# Designing a small binder for cyclic pyranopterin monophosphate synthase

A methionine, greasy and flexible, sits on a helix of cyclic pyranopterin monophosphate synthase, with branched hydrophobic residues to one side and positive charges to the other. That helix, a neighbouring strand and nearby loops form the site for our 81-residue minibinder. All structures and binding effects here are computed rather than measured, so they may be mistaken.

The target: MSKLSHIDKGNRPTMVDVSHKKATDRTAHARTLVEFPADVASRFSGGDIETAKGPVFVTAIIAGVMAAKRTHELIPFCHPLGLDNCNITIELDEKKRVVIDCHCKVHHRTGVEMEALTGASVAALTVYDMCKALSHEITISQTRLISKTGGKHEYHDDSA

The starting binder: MSSKEELLEKVKDVLIKKLPEEAKSGRFDPPDLVARVTIDGNKISLNLEVVDPNSEVVVDEDTEALLVIRNGDIEEVVVVR

A model of the two together, with the target as the first chain:
């Protein structure tokens, strides 16, 4: 604001002045929950959940990471991004809820919040699919952005 | 065998069996990738990194297993104890 008033003496904004469009290191963190009926959840002992299809968490992590990379194939207005990093963690919390966290990083002019949301969501769908023989009342809930950095507007959900 | 070692064996088994299928499905286009697995208590993390074809792949202190994927195939599997 004050800098603008001092620079307009024969110095118009140029392509250099659009530095806000430079590629920067950008991150995003998304979270989602998968909840089971209490009678099913009570059988979980911590660690991964094992089913006839295999270990649930490891499989869901792989599916989510792959999906985050391919977000542009699913979300029509998302551009292809070369992700520098995608990290998904899955754990049981004290209430036996499956907590899925997806962190994405890129060096680019656009953010990666959609990639983080996609990764978390597909991991959740994979948990659902592998566990659906246990119950039809599994819910996927509270899919949300926790934080993003490196863009013009940063965001952090302090309640997370 | 400790509970950590049991979890690591399950992780290795899934990665060895499943990850090449996902790469062959055409979802892994170049560039080359490194998949790193870390285990911290009951948390399992899979980190997917893009690697330069000429870069050395580094194994850090937190890496429990590492899969190097080049040209759509797993070329290297490292398990750290």

Each round mutates the parent, meaning the best design so far. Mutated residues always belong to the binder.

## Round 1: Positions 22, 27, 48 and 49

We put tyrosine in place of Glu22, asparagine in place of Arg27, glutamine in place of Leu48 and asparagine in place of Glu49. Glu22 rests on target Met66, Arg27 lies near the like-charged target Arg70, and Glu49 grazes target Asp84 and Asn85. Leu48, on binder strand 2, covers target Val65 and pairs backbones with Cys86.

Relative to the parent, these mutations make a poorer predicted binder, with no reliable pose. Polar glutamine may suit Val65 badly, but any of the four could be responsible.

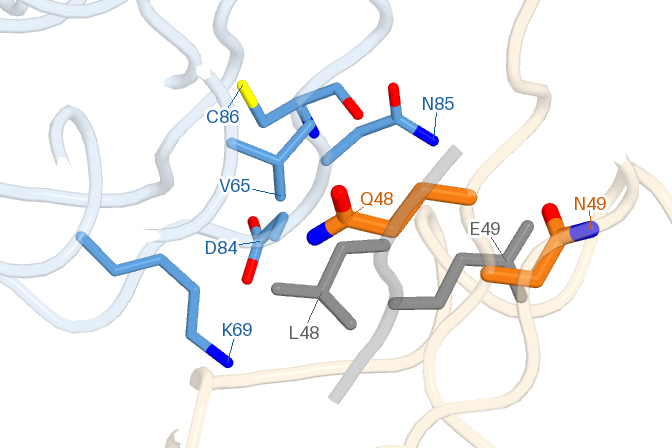
Glutamine 48 and asparagine 49 near target Val65, Asp84 and Asn85, with old side chains gray, new ones orange and target residues blue. The close-ups each come from a single predicted structure, whose polar contacts are dashed; only those that persist from model to model count as bonds in the text.

## Round 2: Positions 22, 29 and 48

Let's talk about glutamine in place of Glu22, asparagine in place of Asp29 and methionine in place of Leu48. Glu22 and Leu48 meet target Met66 and Val65, while Asp29, in a loop, has no lasting contact.

The combination is predicted to hurt binding, and its placement is uncertain. Methionine stays hydrophobic, so shape may matter at 48, although two charges disappear as well.

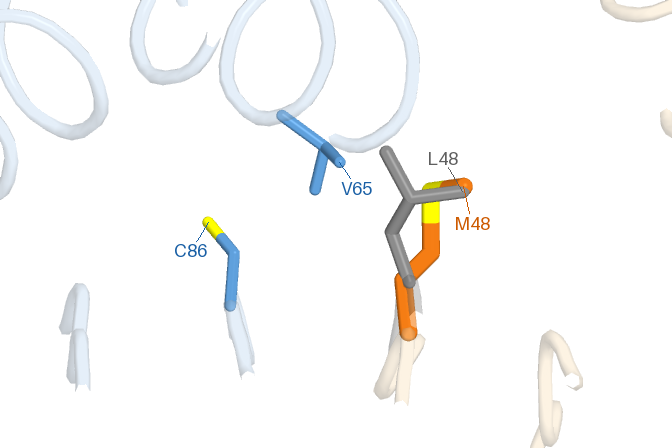
Methionine in place of Leu48, near target Val65 and Cys86.

## Round 3: Position 48

Here the only mutation is arginine in place of Leu48, the side chain against target Val65.

If tested, it should come out behind the parent. No dependable pose emerges, probably because a long, charged side chain cannot replace leucine's compact hydrophobic fit.

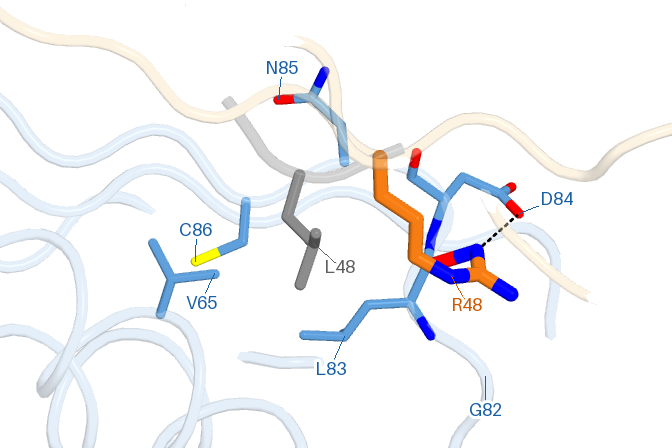
Arginine in place of Leu48, near target Val65 and the stretch from Gly82 to Cys86.

## Round 4: Positions 10, 19 and 45

Introduce histidine in place of Lys10, methionine in place of Leu19 and leucine in place of Ser45. On helix 1, Lys10 forms a salt bridge with target Glu50 and Leu19 has no regular partner. Ser45, on strand 2, touches target Thr89.

What you get is a predicted decline, without a trustworthy pose. Mostly neutral histidine would weaken the salt bridge, though the other mutations may contribute.

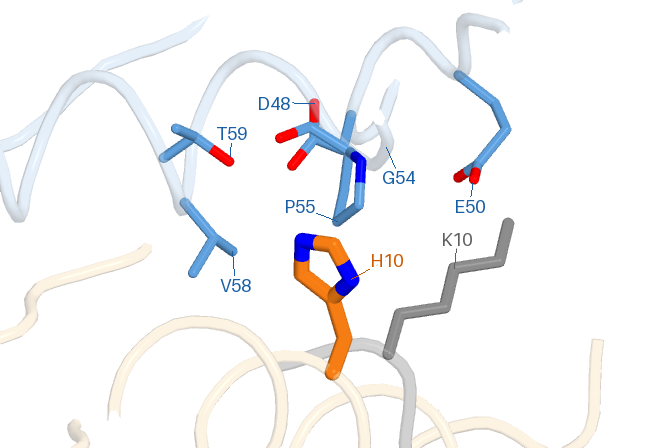
Histidine in place of Lys10, overlaid on the parent's pose near target Asp48, Glu50 and Pro55.

## Round 5: Position 14

We put leucine in place of Val14, which leans from helix 1 onto target Val58 and Ile62.

Relative to the parent, this makes a better predicted binder, and it is carried forward. Leu14 keeps Ile62 but leaves Val58. Binder Leu7 reaches target Pro55, while Ser45 and Arg27 gain hydrogen bonds to target Thr89 and Lys69. Leucine's longer reach and greater preference for helices may help seat the whole binder.

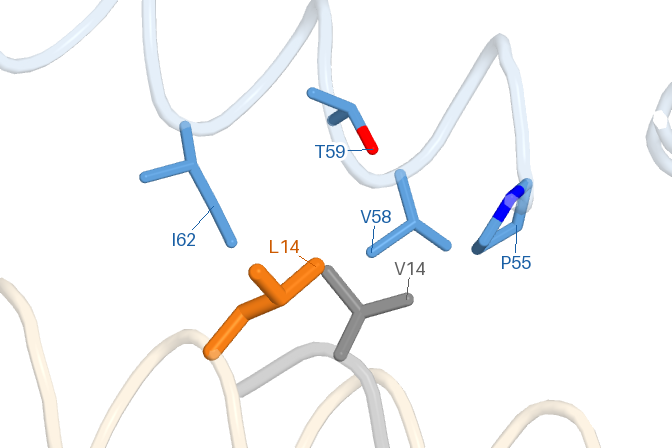
Leucine in place of Val14, near target Pro55, Val58, Thr59 and Ile62.

## Round 6: Positions 15, 27 and 45

Let's talk about methionine in place of Leu15, lysine in place of Arg27 and threonine in place of Ser45. Leu15 touches target Ile62, and Ser45 hydrogen-bonds to target Thr89. Arg27 contacts target Lys69 and forms a salt bridge with Glu73, but sits close to positive Arg70.

The set is predicted to help binding greatly and becomes the parent. Met15 and Lys27 only brush Ile62 and Lys69, Thr45 keeps the hydrogen bond, and Leu14 gains target Thr59. Reduced repulsion from Arg70 and threonine's liking for strands are plausible reasons, but neither is isolated.

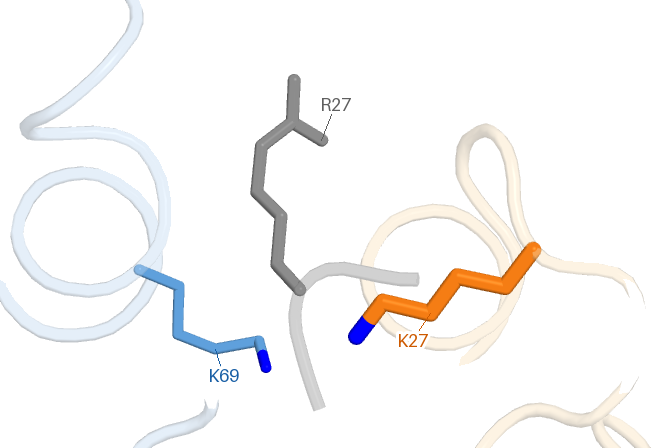
Lysine in place of Arg27 near target Lys69, with the old binder overlaid on the new pose.

## Round 7: Positions 14, 27, 45 and 50

Now come valine in place of Leu14, histidine in place of Lys27, serine in place of Thr45 and isoleucine in place of Val50. The outgoing residues respectively touch target Thr59 and Ile62, graze Lys69, hydrogen-bond to Thr89, and both contact and pair backbones with Asp84.

If tested, this variant should fall far behind the parent; it has no convincing pose. Undoing the helpful leucine at 14 probably accounts for some of the loss.

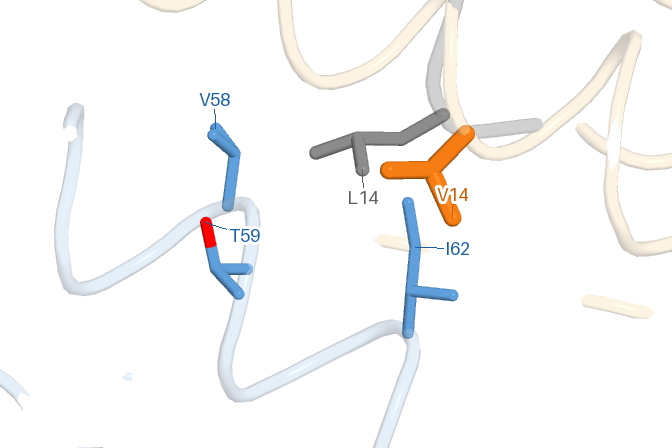
Valine in place of Leu14, overlaid on the parent's pose near target Val58, Thr59 and Ile62.

## Round 8: Position 50

Introduce proline in place of Val50, whose backbone hydrogen-bonds to target Asp84.

What you get is a steep predicted decline and an unresolved pose. Proline lacks a backbone amide hydrogen and restricts the chain's shape, so it likely disrupts the pairing between binder and target strands.

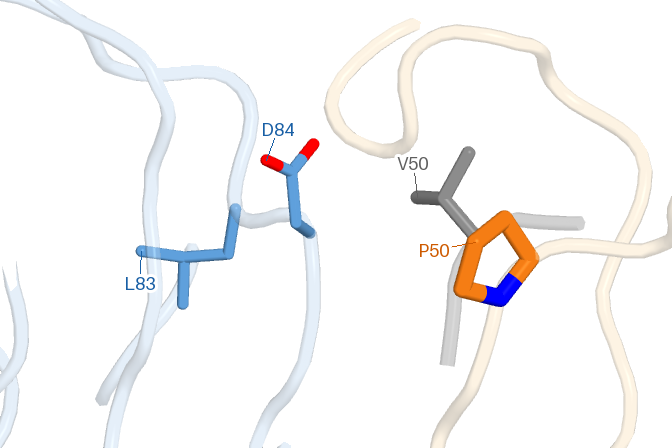
Proline in place of Val50, near target Leu83 and Asp84.

## Round 9: Positions 7, 19, 42 and 46

We put glutamine in place of Leu7, alanine in place of Leu19, aspartate in place of Asn42 and methionine in place of Leu46. On the target, Leu7 touches Asp48, Pro55 and Val58, Leu19 skims Met66, and Asn42 meets Gly46 and hydrogen-bonds to Leu92. Leu46 covers Ile61, Ile62 and Val65 and pairs backbones with Ile88.

Relative to the parent, the predicted binder is much poorer and cannot be placed reliably. Disturbed hydrophobic packing at 7 and 46 is a reasonable suspect.

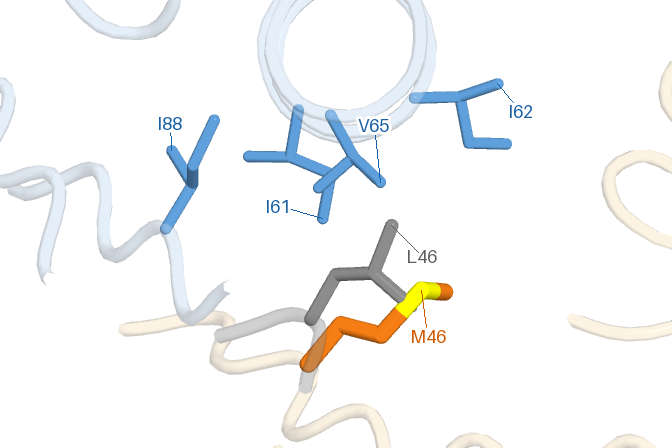
Methionine in place of Leu46, overlaid on the parent's pose near target Ile61, Ile62, Val65 and Ile88.

## Round 10: Position 19

Let's talk about tyrosine in place of Leu19, which only just reaches target Met66.

It is predicted to hurt binding badly, leaving no credible pose. So faint a contact hardly explains this; perhaps leucine's shape supports the binder's own fold.

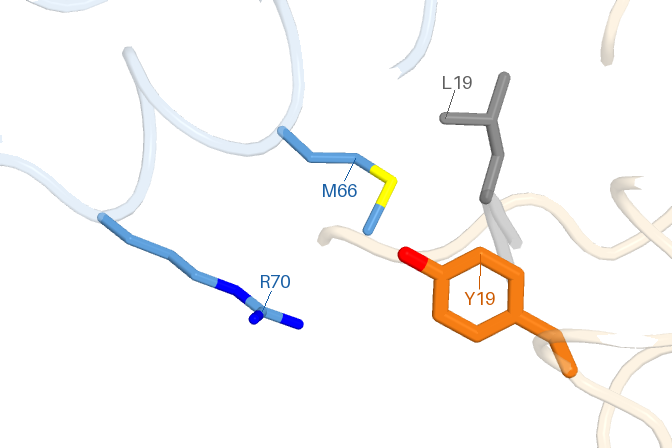
Tyrosine in place of Leu19, overlaid on the parent's pose near target Met66 and Arg70.

## Round 11: Positions 48, 49 and 50

Strand 2 receives tyrosine in place of Leu48, arginine in place of Glu49 and alanine in place of Val50. Together these residues meet target Val65 and the strand from Asp84 to Cys86.

If tested, the variant should finish far behind the parent, and its pose is indeterminate. Tyrosine may crowd Val65 while alanine weakens the strand, but the effects cannot be separated.

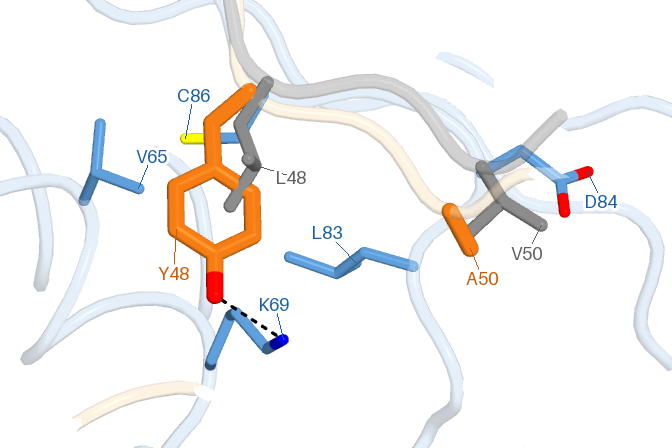
Tyrosine 48 and alanine 50, near target Val65, Asp84 and Cys86.

## Round 12: Positions 18, 44 and 46

Introduce phenylalanine in place of Lys18, phenylalanine in place of Ile44 and alanine in place of Leu46. Lys18 lies across target Ile62 and Met66, Ile44 meets Asp48, Phe57 and Val58, and Leu46 covers Ile61, Ile62 and Val65.

What you get is a predicted decline. The strand pairing survives and Phe44 adds target Gly47 and Ile61, but Phe18 keeps only Met66 and Ala46 only Ile61. Binder Lys10 and Glu22 lose their salt bridges to target Glu50 and Arg70. Extra bulk at 44 apparently cannot offset these losses.

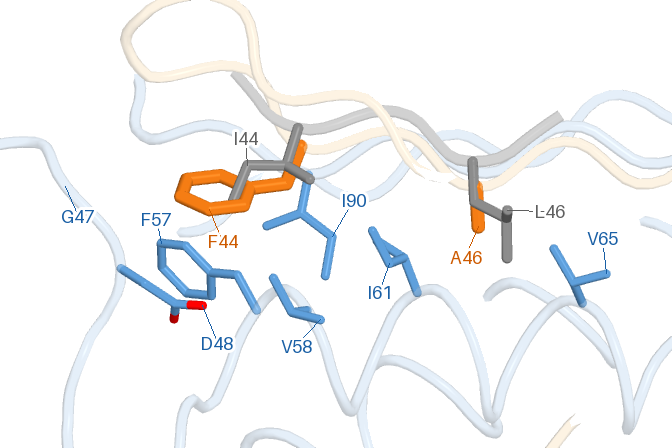
Phenylalanine 44 and alanine 46, near target Phe57, Val58, Ile61 and Val65.

## Round 13: Position 64

We put aspartate in place of Glu64, on strand 3, which makes no persistent target contact.

Relative to the parent, this makes a better predicted binder, and it is kept. Asp64 also stays clear of the target, so contacts do not explain the gain.

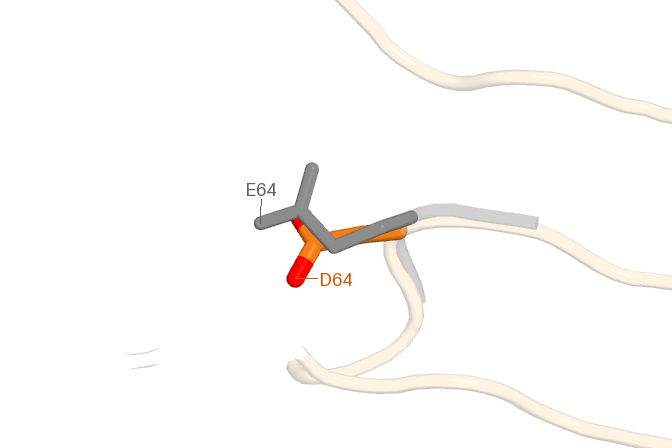
Aspartate in place of Glu64, with no target residue close enough to draw.

## Round 14: Positions 11, 18, 37 and 54

Let's talk about alanine in place of Val11, histidine in place of Lys18, leucine in place of Val37 and aspartate in place of Asn54. Val11 touches target Val58, Lys18 spans target Ile62 and Met66, and the other two have no stable contact.

The set is predicted to help binding and becomes the parent. Ala11 and His18 retain the old partners, while Leu37 and Asp54 remain uninvolved. Leu14 shifts from target Thr59 and Ile62 to Pro55, and Ile44 gains target Ile61. Helix 1 may settle better, though no single mutation can be credited.

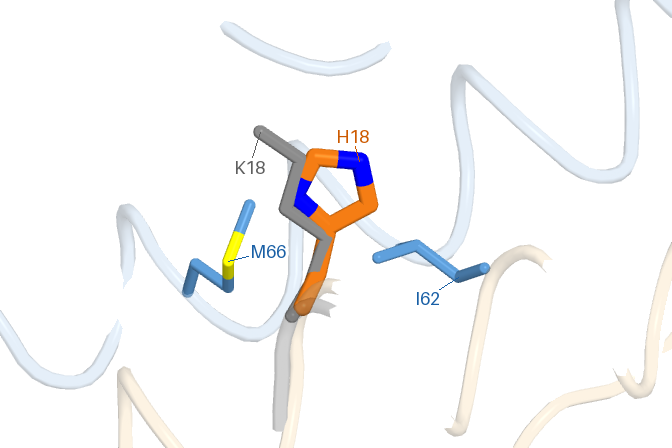
Histidine in place of Lys18, near target Ile62 and Met66.

## Round 15: Position 45

Consider valine in place of Thr45, which hydrogen-bonds to target Thr89.

If tested, it should trail the parent. Val45 still touches Thr89, but the hydrogen bond is gone, and binder Glu22 loses its packing against target Lys69 and Arg70. Valine and threonine have nearly the same shape, which points to the missing hydroxyl.

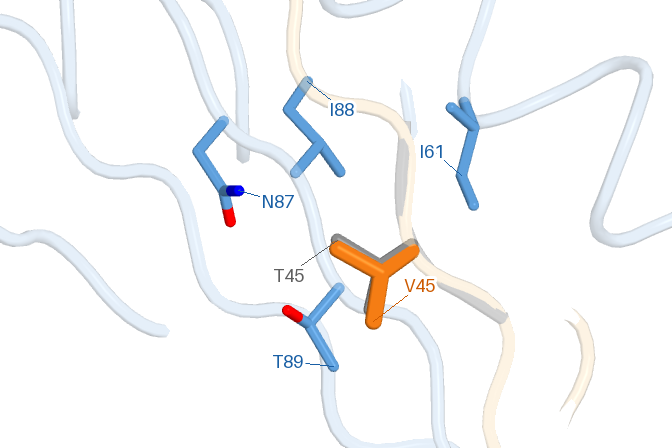
Valine in place of Thr45, near target Asn87, Ile88 and Thr89.

## Round 16: Position 19

Introduce methionine in place of Leu19, now lightly touching target Ile62, Val65 and Met66.

What you get is a predicted decline. Met19 settles onto Met66 and Lys27 gains a salt bridge to target Glu73, but Met15 loses target Ile62 and Glu22 stops packing against target Lys69 and Arg70. As with tyrosine, replacing this leucine may unsettle its neighbours.

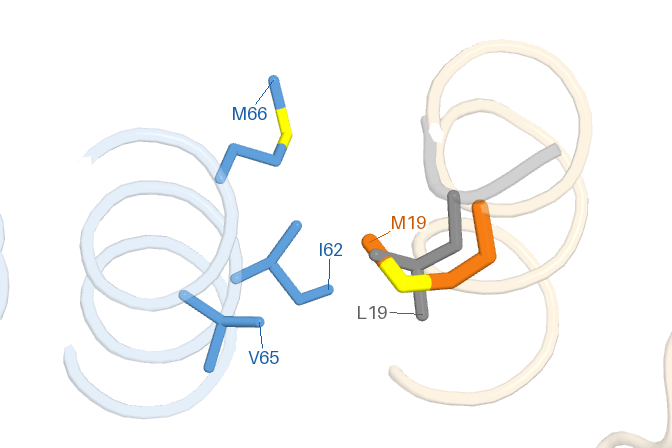
Methionine in place of Leu19, near target Ile62, Val65 and Met66.

## Round 17: Positions 14, 44, 47 and 50

We put valine in place of Leu14, proline in place of Ile44, serine in place of Asn47 and leucine in place of Val50. Leu14 touches target Pro55, Asn47 hydrogen-bonds to target Asn85, and Val50 pairs with target Asp84. Ile44 sits against target Asp48, Phe57, Val58 and Ile61, pairing backbones with Ile90.

Relative to the parent, the predicted binder is far poorer, with no well-defined pose. Proline interrupting the strand pairing is a likely but unproven cause.

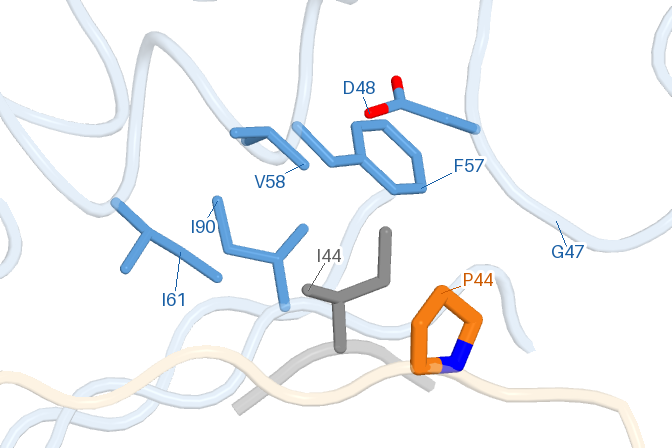
Proline in place of Ile44, overlaid on the parent's pose near target Phe57, Ile61 and Ile90.

## Round 18: Positions 14, 22 and 49

Let's talk about serine in place of Leu14, serine in place of Glu22 and arginine in place of Glu49. Leu14 rests on target Pro55, and Glu49 grazes target Asp84 and Asn85. Glu22 lies along target Met66, Lys69 and Arg70, forming a salt bridge with Arg70.

These are predicted to hurt binding. Ser14 only skims target Ile62, Ser22 keeps just Met66, and Arg49 stays marginal. The lost packing and salt bridge probably outweigh new contacts from Asn47 and Leu48 to target Asn87 and Lys69.

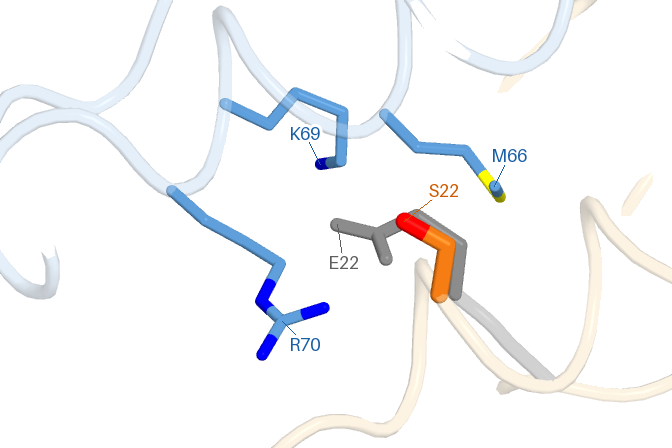
Serine in place of Glu22, near target Met66, Lys69 and Arg70.

## What the target wants

The best design comes from round 14 and includes the mutations of rounds 5, 6 and 13. It is predicted to bind far better than the start, with a confidently modelled interface.

Its sequence: MSSKEELLEKAKDLMIKHLPEEAKSGKFDPPDLVARLTIDGNKITLNLEVVDPDSEVVVDEDTDALLVIRNGDIEEVVVVR

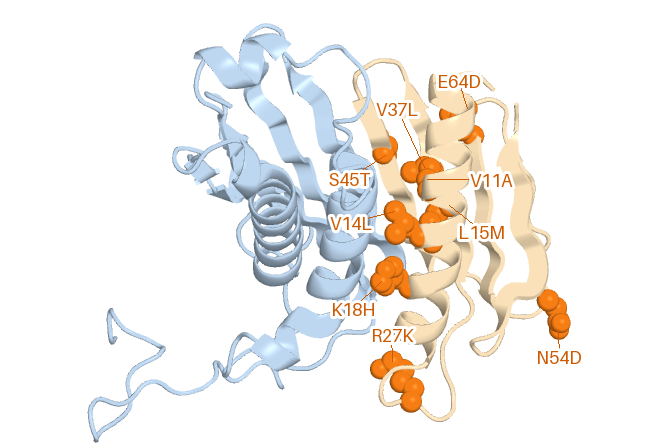
The final complex, with the target pale blue, the binder pale orange and side chains that differ from the start as orange spheres.

The predictions favor an unbroken binder strand, with positions 42, 44, 46, 48 and 50 pairing with target Leu92, Ile90, Ile88, Cys86 and Asp84. Branched hydrophobic residues suit 44, 46 and 48, facing the target helix from Phe57 to Val65. Valine suits 50, and a hydroxyl at 45 serves target Thr89.

On binder helix 1, they favor leucine at 7 and 14 near target Pro55, and leucine at 19 despite its slight contact. Ala11, Met15 and His18 cover target Val58, Ile62 and Met66, though none was tried alone. Flanking charges, positive at 10 and negative at 22, complement target Glu50 and Arg70.

The predictions argue against proline in the pairing strand, charge at 48, tyrosine or methionine at 19 and losing the hydroxyl at 45. Less directly, they discourage shrinking the hydrophobic side chains at 14 and 46.